The binder covers a patch of a VOC family protein from Actinomycetes where an exposed β-strand runs beside a helix, with loops at the margins. The strand offers backbone hydrogen bonds, while the helix presents a small nonpolar surface next to charged residues. All structures and outcomes here are computed predictions, untested by experiment.

Target sequence: MTSGDLMKAELDGIFAVKLPVKELATSRRWYEKVFDLTTQFEFPDEHGVIRGVAYDCPGLGNSGLALRERPDIAGLSGFDPVLFGVKDKQAVDAWIAHLTALGIEHQLVLATIGWLVIFHDPDGLEIHLYSRERHGKELAGTPGRGRPATGA

Starting minibinder, 71 residues: PDNSEYTHVEITSKLLDEYSQNITEWIIKYKPQLGDDPTWTVKLSVVYKDGKELVKKWKFRLRNGLKKNIS

Predicted complex (target, then binder):
């Protein structure tokens, strides 16, 4: 029996994906609509103004999604901090249909291993959905593509 | 059967079947028309291993998504 459990520094998953947004009211409406969120907490500042929210997000298990208002933050346009997993091609297709029904511009990329859906939030923050199911094309190691870490 | 039987998702699957062999790049962009128009532009961009490129464009109208309160 390994006895390392009591002495090791360990993580217990991702507590929450915490995203900066420039204007909370706008971003709340957008994220709640796109990800079907249930509000768990609101976080007022010392003057009672809501500056953050935390959500229960379907598909994230015990992990939450949170937004933090950062009006002066730079660099959100094109910043891609989060890569959400989706199960398979059927889930990818459902997301494409969902984003299309919502009028949200998006793209589908045949990425190195799986299907990748890319779209943007109100501030231009880039959201990636990547399938856990492999597409089966032989793209690894081609120019501009990742390769297994087993180098030559 | 008319073209409204196909969703953009089913057309995407056909594009994977027809244009994804021997590729280095394969991207579909879905852009809505501005305003209240339900029309979408869909653009497939493909780069093949031999360096040839293919671009194809379609316009779609979401007939199954057109409800009285949307149109």
């Amino acid at each position: 029996m390994t006895s390392g459990d009591l002495m090791k520094a360990e993580l217990d998953g991702i507590f929450a994906v915490k995203l900066p947004v420039k204007e909370l009211a706008t971003s709340r409406r957008w994220y709640e609509k796109v990800f079907d969120l249930t509000t768990q907490f609101e976080f007022p500042d010392e003057h009672g103004v809501i500056r953050g929210v935390a959500y229960d997000c379907p598909g994230l298990g015990n992990s939450g999604l949170a937004l933090r208002e950062r009006p002066d933050i730079a660099g959100l346009s094109g910043f891609d901090p989060v890569l959400f997993g989706v199960k398979d091609k059927q889930a990818v297709d459902a997301w494409i249909a969902h984003l299309t029904a919502l009028g949200i511009e998006h793209q589908l990329v045949l990425a190195t291993i799986g299907w990748l859906v890319i779209f943007h939030d109100p501030d231009g923050l880039e959201i990636h959905l990547y399938s856990r199911e492999r597409h089966g094309k032989e793209l690894a190691g081609t120019p501009g593509r990742g390769r297994p870490a087993t180098g030559a | 059967p008319d073209n409204s039987e196909y969703t953009h998702v089913e057309i995407t699957s056909k594009l994977l079947d027809e244009y994804s062999q021997n590729i280095t790049e394969w991207i579909i962009k879905y852009k809505p028309q501005l305003g209240d128009d339900p029309t979408w532009t869909v653009k497939l961009s493909v780069v093949y291993k031999d360096g040839k490129e293919l671009v194809k464009k379609w316009k779609f109208r979401l007939r199954n998504g057109l409800k009285k309160n949307i149109s």

The binder's first strand pairs with the target's, its Trp26, Ile28 and Tyr30 forming backbone hydrogen bonds with target Leu110, Leu108 and His106, respectively. The binder's helix sets His8 against target Ile96 and Ala97, and Val9 against target Asp93. Each step is compared with the baseline, the best design so far.

The first step combines L16F and I28H and is strongly disfavored by the calculation. In the baseline, binder Leu16 rests on target Leu110 and Trp115, and Ile28 sits in the middle of the paired strand. The variant cannot be placed reliably on the target. Added bulk or a more polar strand could be responsible, but the two effects are not separated.

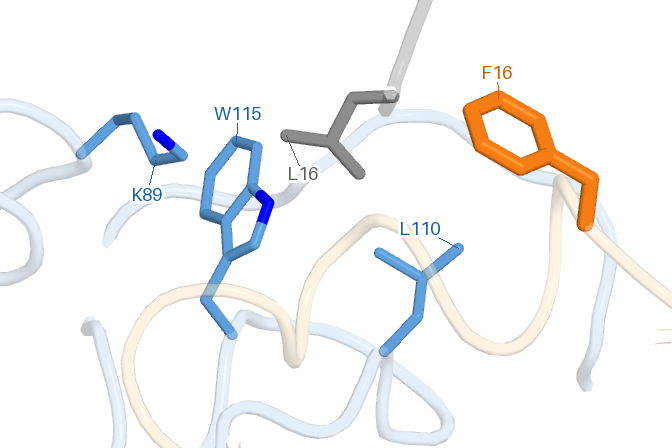
L16F, overlaid on the earlier pose, with the old side chain gray, the new one orange, and target Lys89, Leu110 and Trp115 blue. In every panel, a dashed line is a polar contact in that particular model; some don't hold up in repeat predictions, and the text doesn't count them.

W26L is predicted to be harmless, though no improvement. Leucine gives up the tryptophan's contact with target Leu108 but retains both the packing and the backbone bond with Leu110. Despite a few shifts elsewhere, the large ring appears dispensable. The baseline stays, as it does after any neutral step.

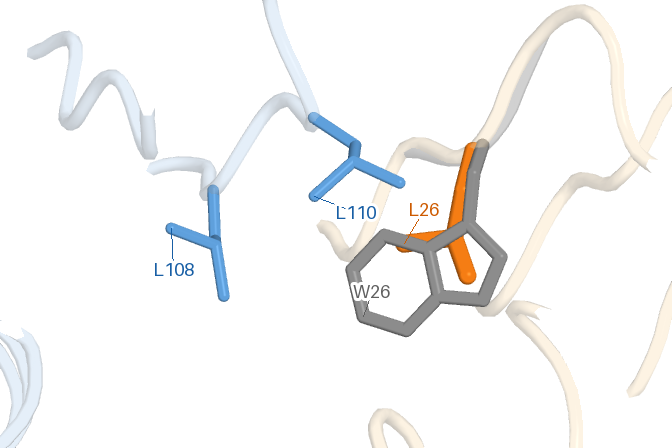
W26L beside target Leu108 and Leu110.

With K31Y, the design is expected to be a much weaker binder. Lys31, in the binder's first strand, only grazes target Glu105, yet its replacement leaves no dependable binding arrangement. A lost charge attraction may contribute, although so slight a contact hardly explains the result.

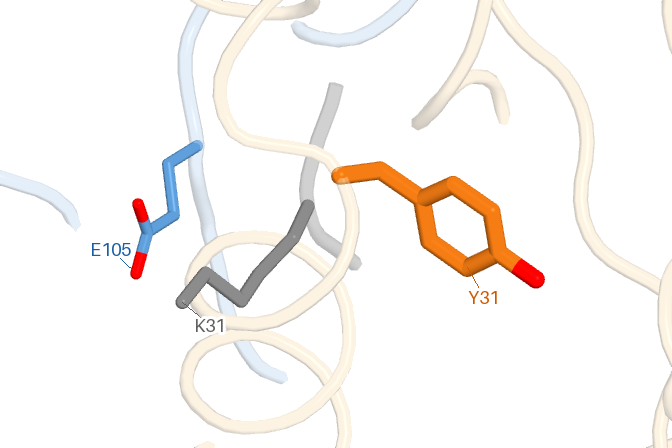
K31Y, overlaid on the earlier pose, near target Glu105.

The mutation I28Y is predicted to diminish binding greatly. Binder Ile28 pairs with target Leu108 through its backbone, and with tyrosine the complex becomes uncertain. Both variants with a ring here fare badly, which suggests that a compact, β-branched side chain supports the strand pairing.

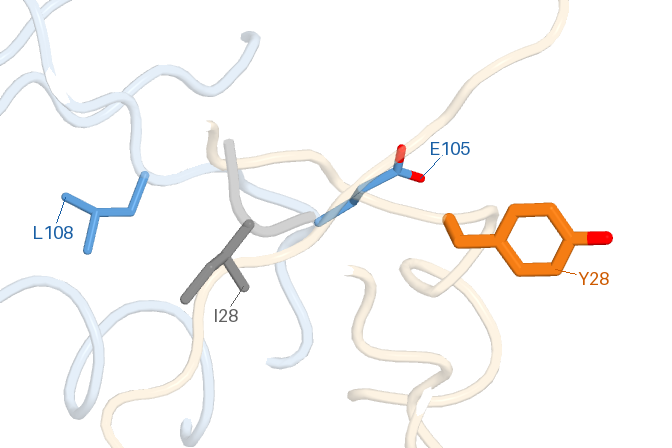
I28Y, overlaid on the earlier pose, with target Glu105 and Leu108.

W40L, in the binder's second strand, is favored by the calculation and enters the baseline. Tryptophan lies against target Thr100, Gly103 and His106, whereas leucine meets only Thr100. Fewer contacts do not in themselves explain a gain. Perhaps the smaller side chain lets the binder settle more easily around the end of the target helix.

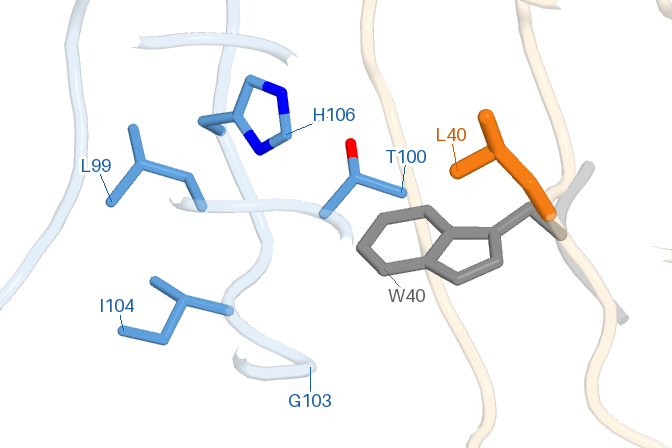
W40L among target Leu99, Thr100, Gly103, Ile104 and His106.

Together, P32A and L34F are expected to hurt badly. Binder Pro32 nestles against target Thr100 and the loop from Gly103 to Glu105, while binder Leu34 also touches Gly103. No convincing pose remains after the change. Losing proline's rigidity or adding a bulky ring could each spoil the fit around this turn.

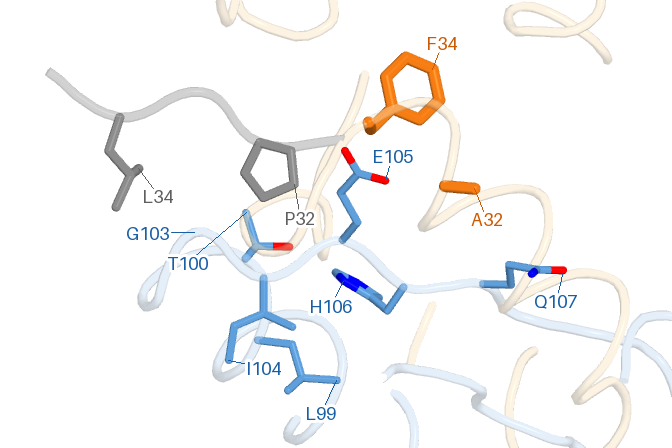
P32A and L34F, overlaid on the earlier pose, near target Thr100, Gly103, Ile104 and Glu105.

L16I leaves predicted binding about the same and is not kept. In the current baseline, this residue of the binder's helix only brushes target Lys89 and Trp115. Isoleucine does likewise, so a change in branching seems to have little to disturb.

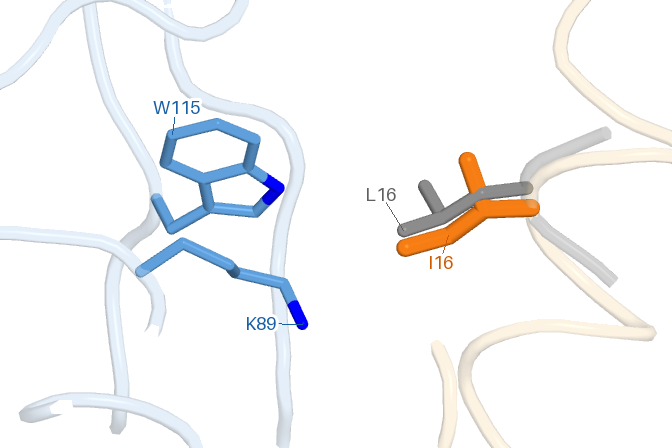
L16I beside target Lys89 and Trp115.

The calculation disfavors E25S. Glu25, in the binder's first strand, has no persistent partner on the target. Serine lightly touches target Arg145, and binder Ile23 loses contact with target Leu139. The glutamate may supply a longer-range attraction to the nearby arginines that a neutral side chain cannot.

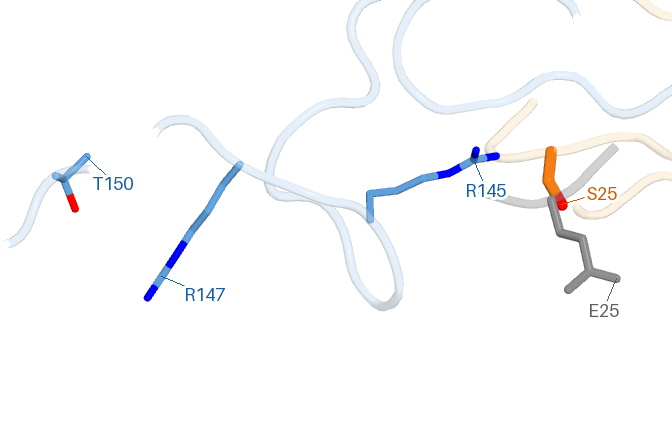
E25S with target Arg145, Arg147 and Thr150.

Pairing I23L with Y30H is predicted to be very harmful. Binder Ile23 leans on target Leu139 from a loop, and Tyr30 packs against target Ile96 and His106 besides making its backbone bond. The variant's placement is unreliable. A smaller, more polar histidine may bridge the target's helix and strand less well, but either mutation could be at fault.

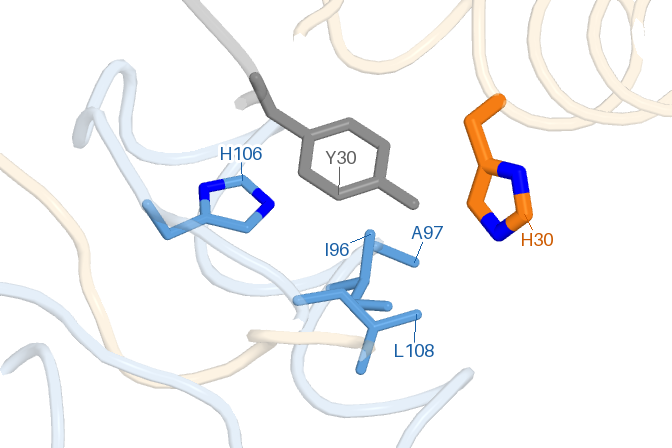
Y30H, overlaid on the earlier pose, with target Ile96, Ala97, His106 and Leu108.

E5Y and E25Y together are expected to give a far weaker binder. Position 5, in a binder loop, has no lasting contact before or after, and Tyr25 merely skims target Leu110 and Arg145. Binder Ser20 loses its hydrogen bond to target Lys137, and Ile23 again leaves Leu139. This fits a role for the charge of Glu25, although E5Y may share the blame.

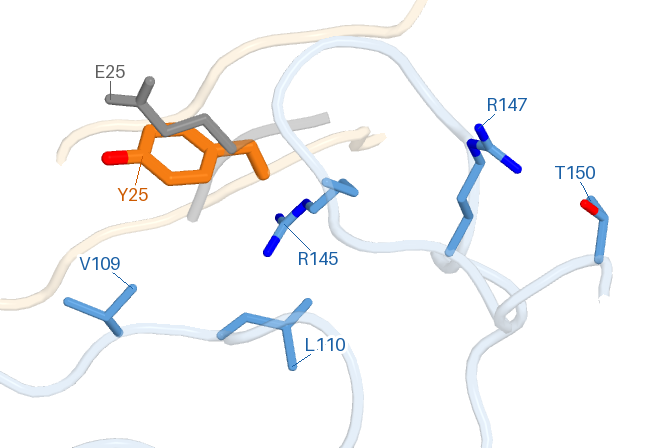
E25Y near target Val109, Leu110, Arg145, Arg147 and Thr150.

H8L and S13D, both in the binder's helix, are predicted to boost binding and are carried forward. His8 touches target Ala97 and Thr100 in the baseline, and leucine extends this packing to Ile96. Where Ser13 has no regular partner, aspartate forms a salt bridge with target Lys89, despite lying near the like-charged Asp93. Binder Lys29 also gains a salt bridge with target Glu105, as Pro32 loses touch with that residue. Better nonpolar coverage and charge pairing are both plausible causes, and neither is isolated.

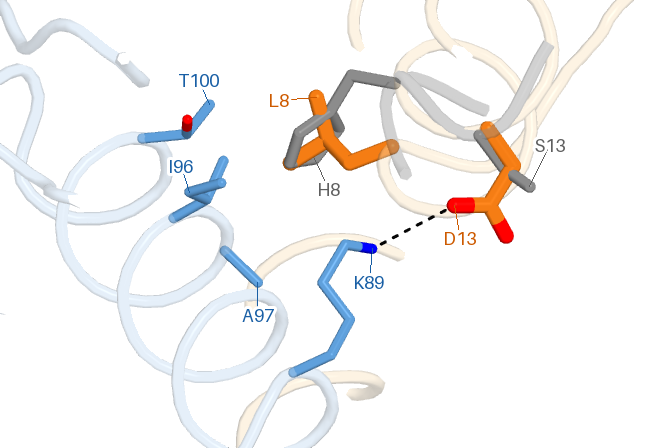
H8L and S13D with target Lys89, Ile96, Ala97 and Thr100.

The calculation is indifferent to I70R, and the baseline stands. Neither isoleucine nor arginine engages the target from this loop at the binder's C-terminus, so the added charge apparently finds no partner there.

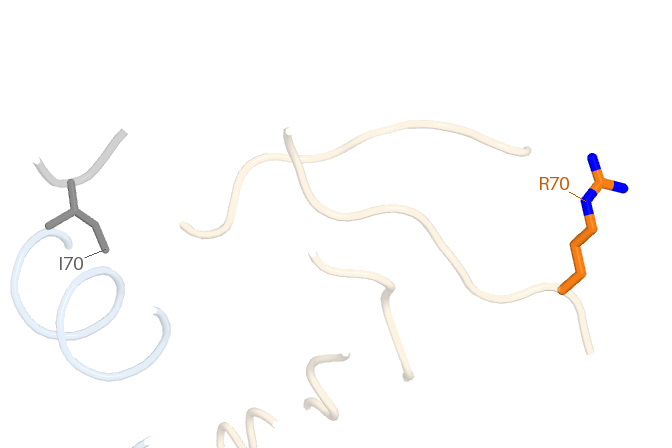
I70R, with the old binder overlaid on the new pose and no target residue close enough to draw.

K67Y, in the binder's fourth strand, is predicted to be helpful and joins the baseline. Lysine makes no sustained contact, and tyrosine only just reaches target Thr100, while binder Leu40 and Leu62 lose their packing on that residue. These contacts do not account for the gain.

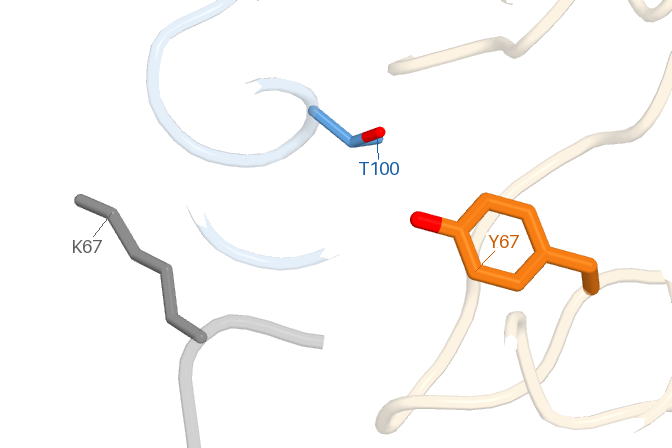
K67Y near target Thr100, with the old binder overlaid on the new pose.

W26F is expected neither to help nor to hurt, and is set aside. Phenylalanine preserves the backbone bond and packing with target Leu110 but no longer reaches Leu108. Binder Ile28 now packs against Leu108, which may compensate.

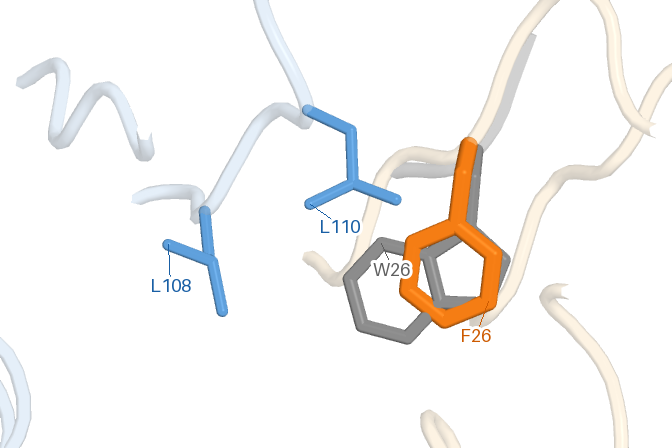
W26F beside target Leu108 and Leu110.

Trimming the binder's helix with V9A is predicted to be harmless, without displacing the baseline. Alanine still meets target Asp93. Binder Leu40 regains target Thr100 while Leu8 loses target Ala97, and on balance valine's extra bulk seems to add little.

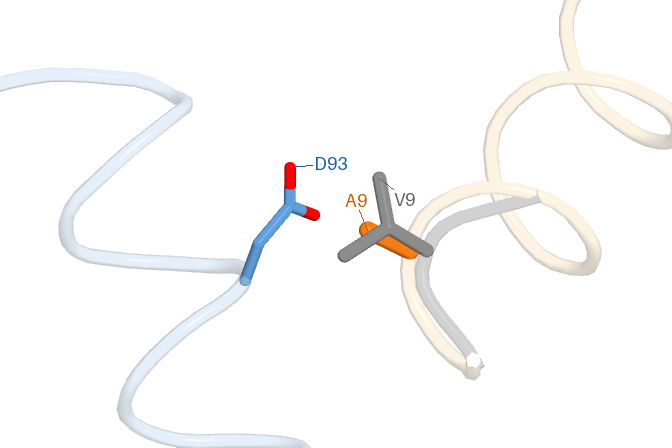
V9A beside target Asp93.

W26M makes no clear difference to computed binding and is not adopted. Methionine holds target Leu110 through both side chain and backbone, and binder Ile28 again takes over the packing on Leu108. Binder Leu16 and Ile23 part from target Leu110 and Leu139, respectively, at no evident cost, so losing the Leu139 contact is unlikely to explain the Glu25 results by itself.

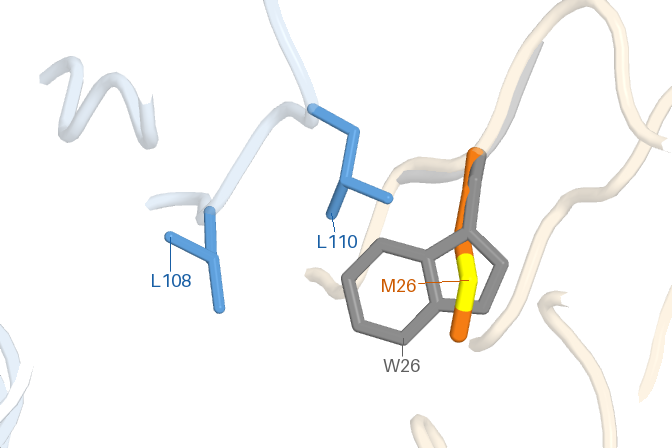
W26M beside target Leu108 and Leu110.

W26L, repeated on the present baseline, is again neutral in the calculation, and tryptophan stays. The contacts with target Leu110 survive, and binder Ile28 covers Leu108 in place of the ring. What these substitutions share is an intact backbone pairing and a nonpolar side chain against Leu110, which appears to be enough.

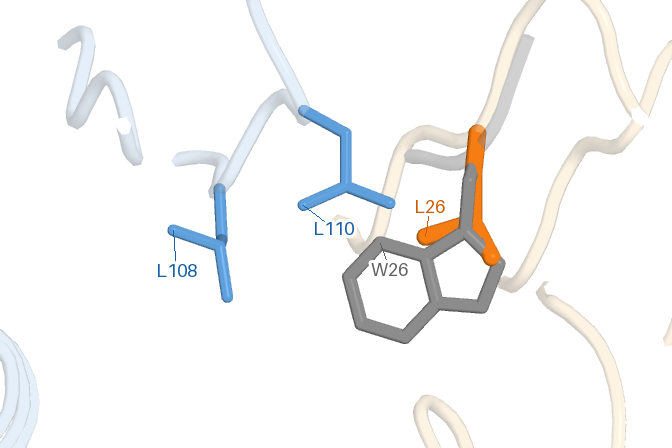
W26L with target Leu108 and Leu110.

With V9K, the design is expected to bind about as well as the baseline, which is retained. Lysine keeps valine's packing on target Asp93 and adds a salt bridge to it, but also approaches the positive charge of target Lys89. Attraction and repulsion may roughly cancel.

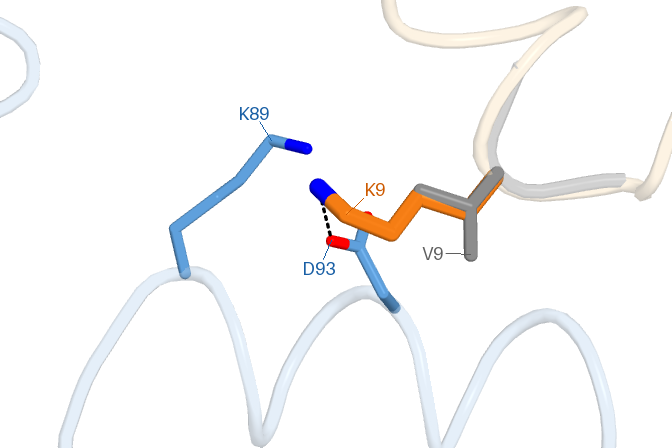
V9K with target Lys89 and Asp93.

K29S is neither favored nor disfavored by the calculation, so lysine remains. In the binder's paired strand, Lys29 now lies along target Gln107, and serine exchanges that packing for a hydrogen bond to the same residue. The trade appears even.

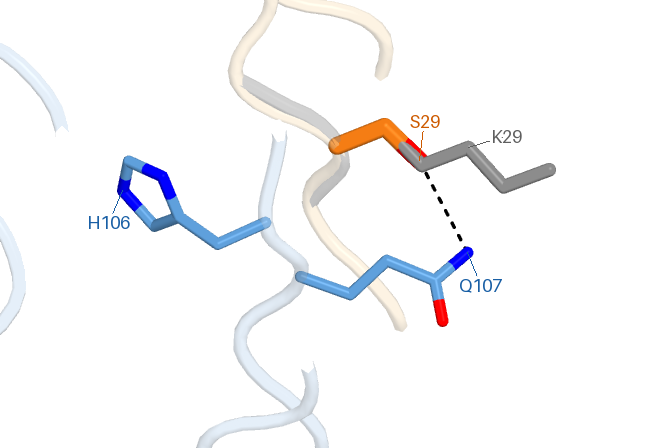
K29S beside target His106 and Gln107.

The best design overall carries H8L, S13D, W40L and K67Y. It has a confidently modelled interface and is expected to be a much stronger binder than the starting design.

Final sequence: PDNSEYTLVEITDKLLDEYSQNITEWIIKYKPQLGDDPTLTVKLSVVYKDGKELVKKWKFRLRNGLYKNIS

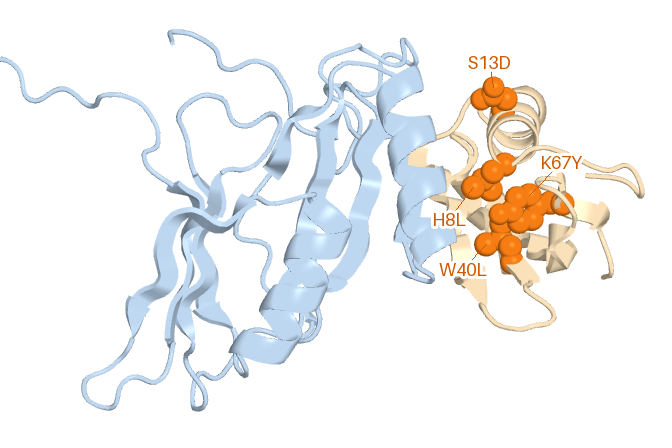
The whole final complex, with the target pale blue, the binder pale orange, and the side chains that differ from the start as orange spheres.

Against this target, the predictions favor a binder strand whose positions 26, 28 and 30 pair with the backbone of target Leu110, Leu108 and His106. Position 26 accepts tryptophan, phenylalanine, methionine or leucine. Position 28 is best left as isoleucine, and position 30 as a tyrosine reaching target Ile96. Binder Pro32 and Leu34 fit the turn around target Gly103, although the evidence for these residues and for Tyr30 comes from paired mutations.

Along the target helix, the calculation prefers leucine to tryptophan at binder position 40, and favors a nonpolar Leu8 combined with an acidic Asp13 facing target Lys89. Tyrosine at binder position 67 is also favored, for unclear reasons, while positions 9, 29 and 70 tolerate the changes tried and position 16 accepts isoleucine. The changes that the predictions most clearly discourage are a ring at position 28, tyrosine in place of Lys31, and loss of the negative charge at position 25, even though the latter two positions scarcely touch the target.